Side-chain swaps in a minibinder against a BrnT family toxin

The site on this BrnT family toxin from Pseudomonadota posed a mixed chemical problem: a binder had to cover nonpolar side chains on the target's strands while accommodating charged and polar groups on the neighbouring loops and helices. The starting design was a helical minibinder of 91 residues. All structures and binding changes described here were computed predictions, not measurements.

Target sequence: MNFTWNDAKRQANLKKHGLDFADASRVFAGHTLTCPDTRFSYGEARFSTVGLLGVEVVVIAHTETEDTMQVISMRKAERHEREYYFASL

Starting binder sequence: SERMRKLRKGFSFLMLMAKNVKQAKFFAIMMLGSSFGDYPHEILEKAVAKFNPVLDKKAKGEISDEQFHEKMLAIFDELLKDVEEWDKANQ

This is the structural model for those sequences.
């Protein structure tokens, strides 16, 4: 799986959330759960994936093609998302 | 608003796509977090508290697919109203 991103968005996300898109591969190497993102139902298909980065539960917004994943945003999970994630283990 | 109409359609579609109650809960929670994470936690907590009994009834077979969809969407509509009221109060 190849990971790509817009570099300006990477820097903005790092400033806003303290999370680096470059760490997305570490999240996807572990247990993840993926939901379709219907806020962008036309044009490119988008997804939201919850997973673990170190001890932090994070949510990654992304697209994907067969072998490439474009990272769009990366944030800390909300309380209910964390609870659901850990219950799924 | 146009944003709210799109969110409502998206939520409705997610509830129809979900293969089971567990996945329906997951989709609802993720959409709330992704769309309304910057709003007061009380708004999201209120919606989740109302979703839970509807999810439980559906899991127990006490309501139909149509009743489930209607009830979940009604709760989402309440959430949208709460969000709109918060936006008005905070410009």
């Amino acid at each position: 799986m190849n990971f790509t991103w817009n570099d300006a968005k990477r820097q903005a996300n790092l400033k806003k959330h303290g999370l680096d898109f470059a760490d997305a591969s570490r999240v996807f190497a572990g247990h993840t759960l993926t939901c379709p993102d219907t806020r962008f139902s036309y044009g490119e298909a988008r997804f939201s994936t919850v997973g673990l980065l170190g001890v932090e539960v994070v949510v990654i917004a992304h697209t994907e093609t067969e072998d490439t994943m474009q990272v769009i945003s990366m944030r800390k999970a909300e309380r209910h998302e964390r609870e659901y994630y850990f219950a799924s283990l | 608003s146009e944003r709210m109409r799109k969110l409502r359609k998206g939520f409705s579609f997610l509830m129809l796509m979900a293969k089971n109650v567990k996945q329906a809960k997951f989709f609802a929670i993720m959409m709330l977090g992704s769309s309304f994470g910057d709003y007061p936690h009380e708004i999201l907590e209120k919606a989740v508290a109302k979703f839970n009994p509807v999810l439980d009834k559906k899991a127990k077979g006490e309501i139909s697919d149509e009743q489930f969809h209607e009830k979940m969407l009604a709760i989402f509509d309440e959430l949208l109203k709460d969000v709109e009221e918060w936006d008005k109060a905070n410009q």

1. The first mutant carried Ser34→Asp in the binder's second helix. The serine had rested against target Arg39, sharing a backbone hydrogen bond with it, and had also hydrogen-bonded to Arg75. Binding probably improved, and this mutant became the current lead. Aspartate kept the Arg39 contacts, formed a salt bridge with Arg75 and added a hydrogen bond to target Ser48, while binder Ile29 reached target Tyr84. The richer polar network apparently outweighed the nearby negative charges of target Asp37 and Glu81.

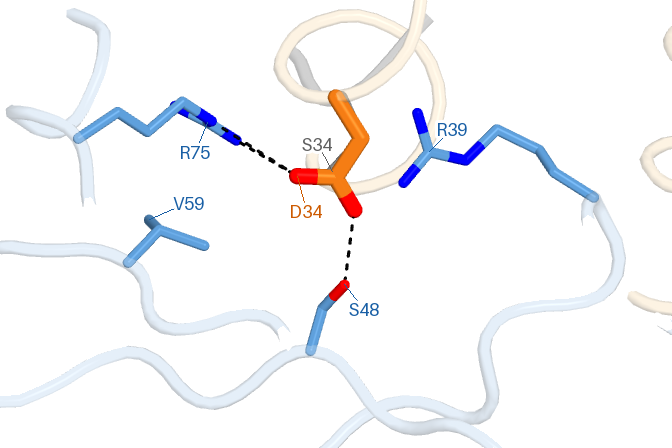
Ser34→Asp, with the old side chain gray, the new one orange, and target Arg39, Ser48, Val59 and Arg75 blue. Each close-up shows one of several predicted models, with close polar atoms joined by dashes; the description keeps to bonds found in a majority of the models.

2. Leu44→Ile altered a third-helix residue that lay against target Glu78. Grafting it onto the current lead improved the predicted grip, and the swap was kept. Isoleucine touched the same glutamate, so the contacts did not explain the gain.

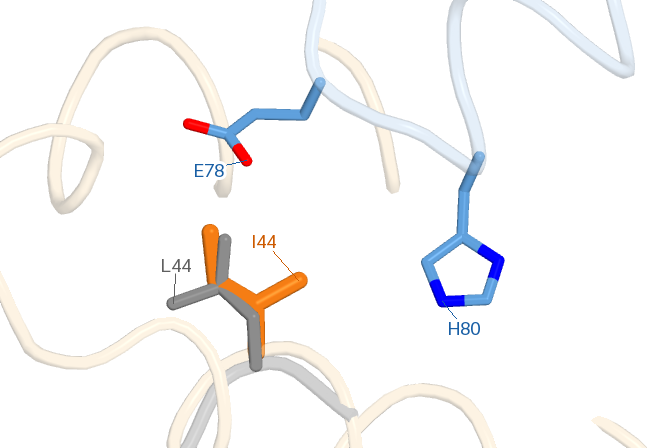
Leu44→Ile beside target Glu78 and His80.

3. Phe26→Leu replaced a second-helix ring nestled among target Leu33, Thr34, Cys35, Val50 and Tyr84. Bearing this swap, the binder was predicted to bind far less strongly, so phenylalanine stayed. The mutant could not be placed reliably on the target. Leucine, though hydrophobic, presumably lacked the broad, flat surface needed to span this patch.

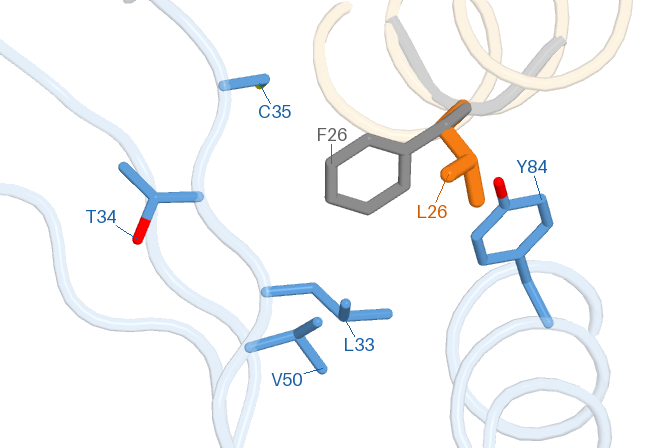
Phe26→Leu laid onto the current lead's pose, with target Leu33, Thr34, Cys35, Val50 and Tyr84.

4. Gly10→Tyr put an aromatic side chain into the first helix, where glycine had made a backbone hydrogen bond to target Thr38. Predicted binding deteriorated sharply, and the swap was dropped. No trustworthy complex emerged, but a likely explanation was that the helix ran too close to the target loop to admit a ring.

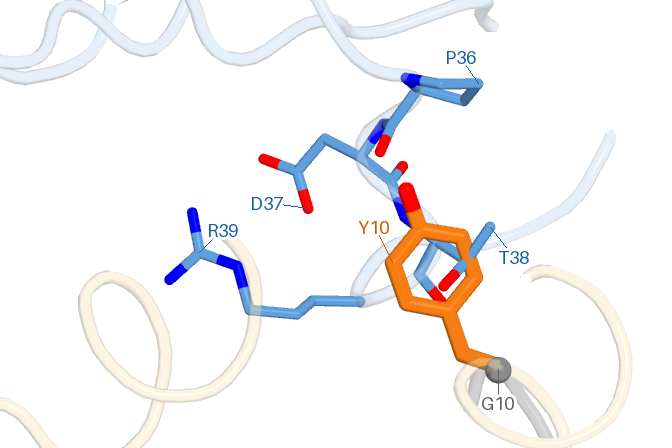
Gly10→Tyr beside target Pro36, Asp37, Thr38 and Arg39.

5. Phe26→Gly removed the binder side chain that reached from target Leu33, Thr34 and Cys35 to Val50 and Tyr84. This greatly loosened the modelled grip, and the current lead stood. The bound arrangement was uncertain. Glycine can destabilize a helix, but since leucine had also fared badly, loss of the ring's packing was the simpler explanation.

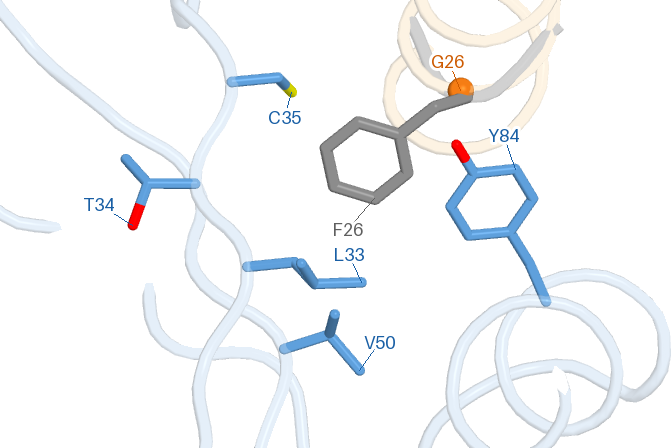
Phe26→Gly superimposed on the current lead's pose, with target Leu33, Thr34, Cys35, Val50 and Tyr84.

6. Asp34→Asn neutralized the binder residue that engaged target Arg39, Ser48 and Arg75. The mutant was expected to bind with about the same strength, and aspartate was retained. Asparagine preserved the Arg39 contacts and hydrogen-bonded to Ser48 and Arg75, while binder Ile44 lost touch with target Glu78. The salt bridge thus seemed dispensable, perhaps because removing the charge also relieved repulsion from the target's nearby acids.

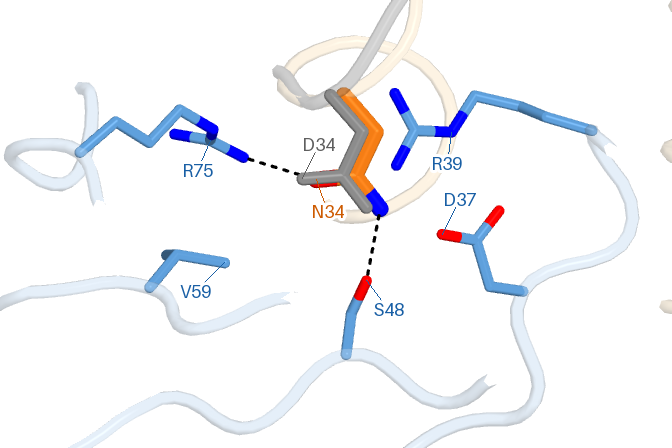
Asp34→Asn among target Asp37, Arg39, Ser48, Val59 and Arg75.

7. Glu45→Asp shortened a third-helix acid that formed a salt bridge with target Arg79 and both leaned on and hydrogen-bonded to His80. For this mutant, binding probably improved, and it became the current lead. Aspartate kept both polar interactions but gave up the packing against His80, and binder Ile44 no longer met target Glu78. The shorter, less flexible side chain may have held the same partners at a smaller entropic cost.

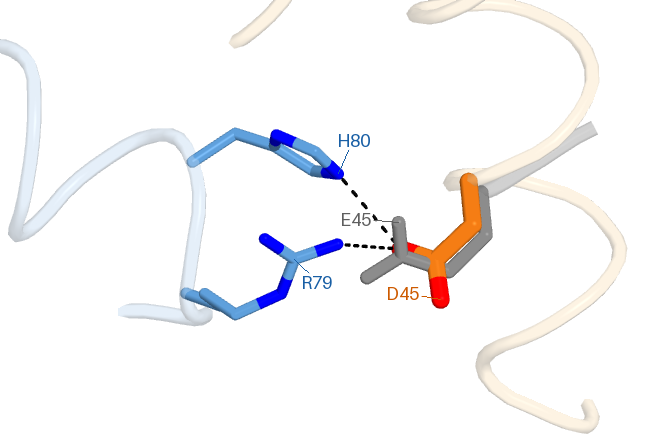
Glu45→Asp with target Arg79 and His80.

8. Gln23→Tyr enlarged a second-helix residue that only grazed target Tyr84. Adding it to the current lead severely weakened the predicted grip, so glutamine stayed. There was no dependable pose to inspect. The rigid ring might have crowded the patch occupied by binder Phe26, a helical turn away.

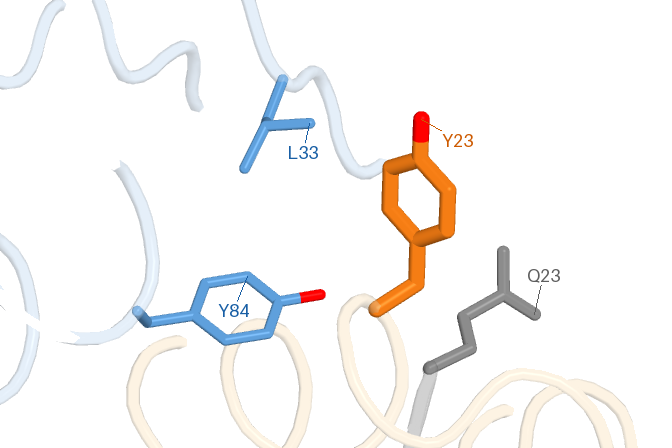
Gln23→Tyr near target Leu33 and Tyr84.

9. Phe13→Lys in the first helix and Met31→Phe in the second came together. Binder Phe13 had rested on target Thr38, which Met31 scarcely reached. With both swaps, the binder was predicted to bind more strongly, and both were carried forward. Lys13 still contacted Thr38, and Phe31 lay against target Arg39; binder Lys6 also gained contact with target Phe40, and binder Leu14 with target Cys35. An aromatic ring can pair well with arginine, but neither swap was tested alone, so the credit could not be assigned.

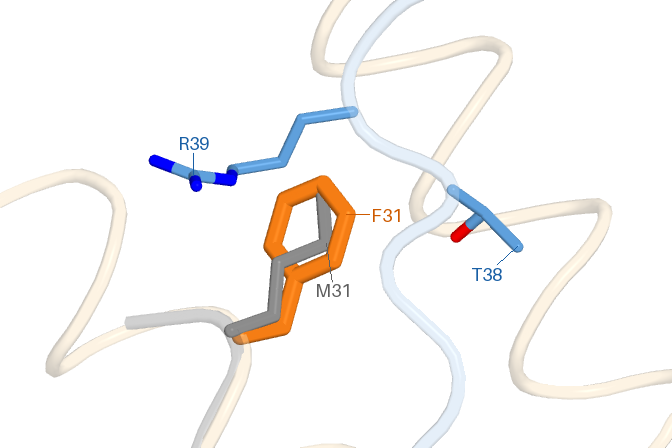
Met31→Phe beside target Thr38 and Arg39.

10. Lys57→Gln removed a charge from a third-helix position with no lasting target contact. Binding probably persisted unchanged, and the swap was not adopted. Glutamine found no steady partner either, as would be expected away from the interface.

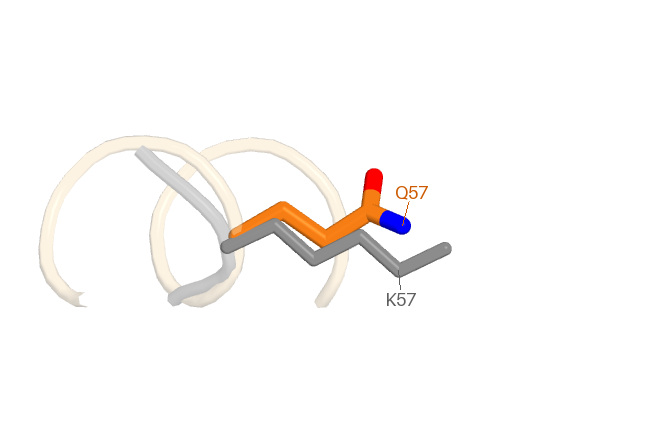
Lys57→Gln, with no target residue close enough to be drawn.

11. Lys22→Ile changed a second-helix residue that lay alongside target Tyr84 and made a backbone hydrogen bond to it. The swap left the computed grip about the same, and lysine remained. Isoleucine kept the hydrogen bond but lost the packing, suggesting that the lysine side chain contributed little.

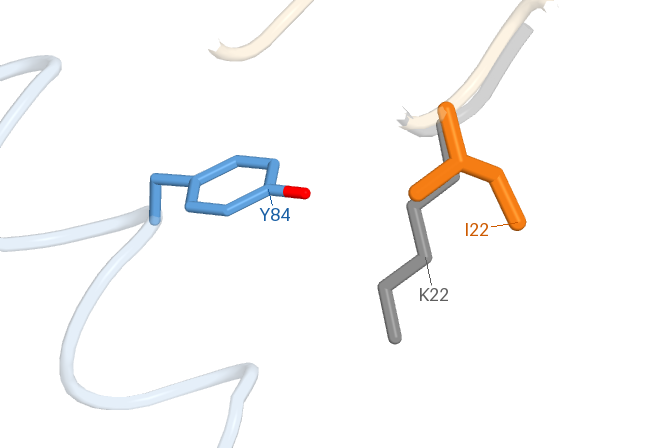
Lys22→Ile next to target Tyr84.

12. Arg3→Ile placed a hydrophobic residue early in the first helix, where arginine had no persistent contact with the target. The binder's predicted binding strength was essentially unchanged, so arginine stayed. Isoleucine likewise made no stable contact, which probably explained the indifference.

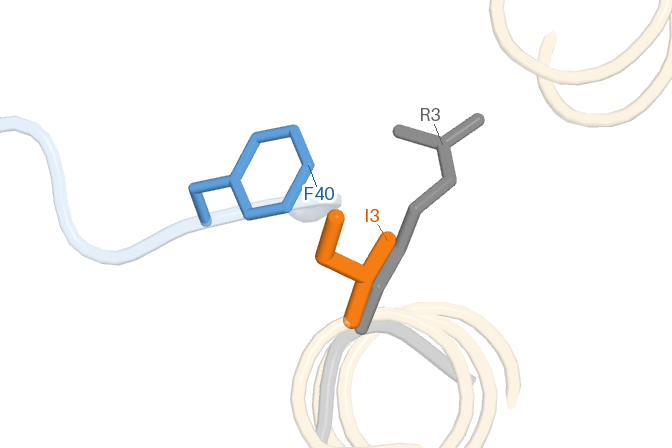
Arg3→Ile with target Phe40.

13. Gly10→Ala added a methyl group at the binder position that shared a backbone hydrogen bond with target Thr38. Binding probably held steady, and the current lead kept its glycine. Alanine preserved the bond and touched target Thr38 and Arg39, but packing was lost between binder Lys6 and target Phe40, and between binder Asp34 and Arg39. Gains and losses may have cancelled. There appeared to be room for a methyl, though not for tyrosine.

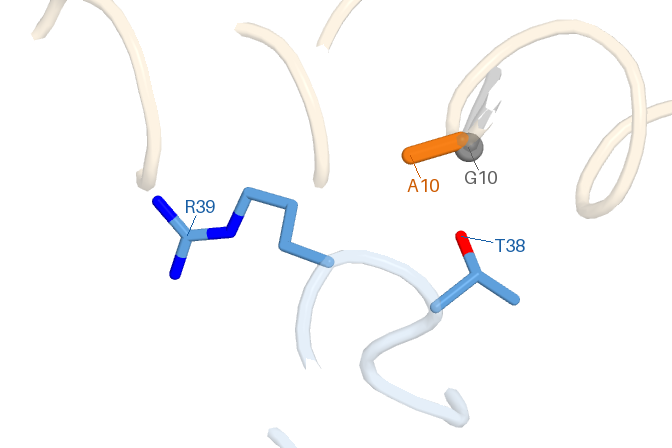
Gly10→Ala beside target Thr38 and Arg39.

14. Lys25→Asn shortened a second-helix side chain that leaned against target Tyr84. Grafting it onto the current lead made little difference to the predicted grip, and it was set aside. Asparagine only brushed Tyr84, and binder Lys6 lost its contact with target Phe40, so neither interaction seemed essential.

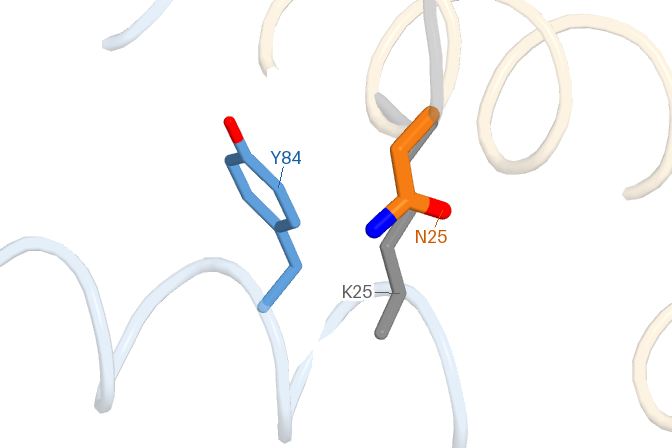
Lys25→Asn near target Tyr84.

15. Met17→Phe introduced a ring where the first helix met target Pro36. Bearing this swap, the binder was modelled to bind about as strongly as before, and methionine was retained. Phenylalanine settled against target Thr38 instead, plausibly trading one modest contact for another.

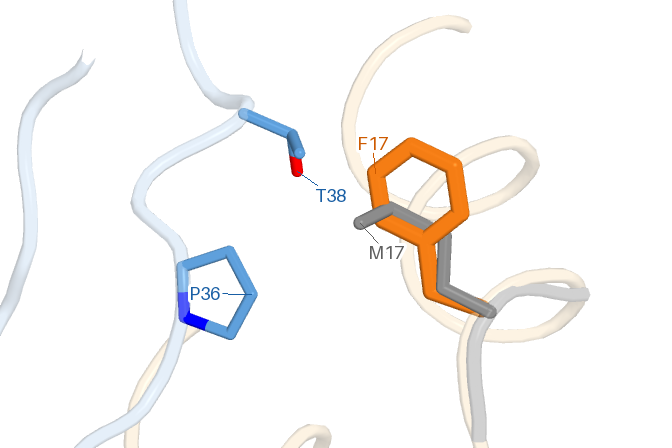
Met17→Phe with target Pro36 and Thr38.

16. Asp34→Asn came up again, now in a binder carrying Asp45, Lys13 and Phe31. The aspartate still engaged target Arg39, Ser48 and Arg75, close to Glu81. Binding probably remained much the same, and aspartate stayed. Asparagine kept the Arg39 contacts and hydrogen-bonded to Ser48 and Arg75, while binder Lys6 parted from target Phe40. The Ser48 bond, made by aspartate and asparagine but not by the original serine, looked more important than charge.

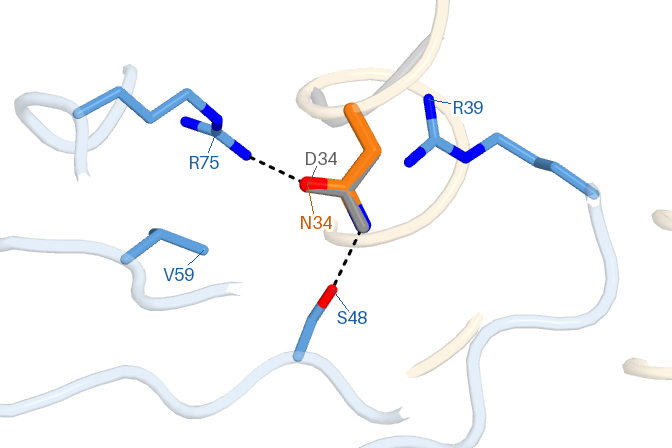
Asp34→Asn among target Arg39, Ser48, Val59 and Arg75.

The best design in the series was mutant 9, which combined Phe13→Lys, Met31→Phe, Ser34→Asp, Leu44→Ile and Glu45→Asp. It was predicted to bind far better than the start, with a confidently modelled interface.

Final binder sequence: SERMRKLRKGFSKLMLMAKNVKQAKFFAIMFLGDSFGDYPHEIIDKAVAKFNPVLDKKAKGEISDEQFHEKMLAIFDELLKDVEEWDKANQ

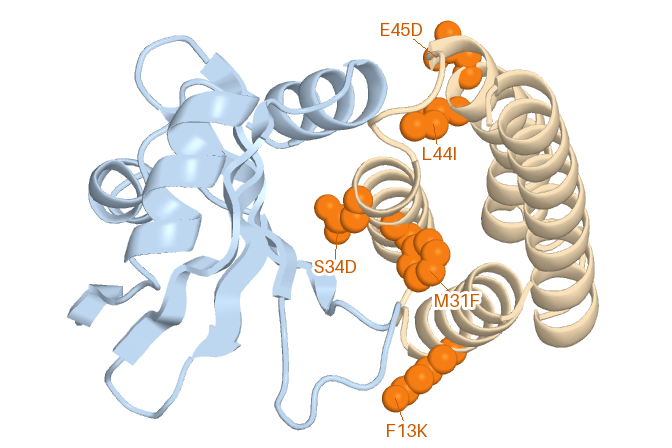
The final complex, with the target pale blue, the binder pale orange and the side chains that differ from the start as orange spheres.

Overall, the predictions favored a hydrophobic centre on the binder's second helix. Position 26 called for its aromatic ring, spanning target Leu33, Thr34, Cys35, Val50 and Tyr84. Binder Phe27, Ile29 and Met30 extended that surface, with Leu14 joining from the first helix, although none of these was varied.

Around this centre, the predictions favored short polar side chains: aspartate or asparagine at binder position 34, to meet target Ser48 and Arg75, and aspartate at 45, facing target Arg79 and His80. Binder Asp38 also formed a salt bridge with target Lys16, whose value went untested. Isoleucine was preferred to leucine at binder position 44 for unclear reasons, and Lys13 and Phe31 were favored as a pair. Position 10, against the target loop at Thr38, suited glycine or alanine.

Binder positions 3, 17, 22, 25 and 57 each tolerated the swap tried there without predicted benefit. The changes to avoid, by these predictions, were trimming the binder's Phe26 to leucine or glycine and placing a bulky tyrosine at position 10 or 23.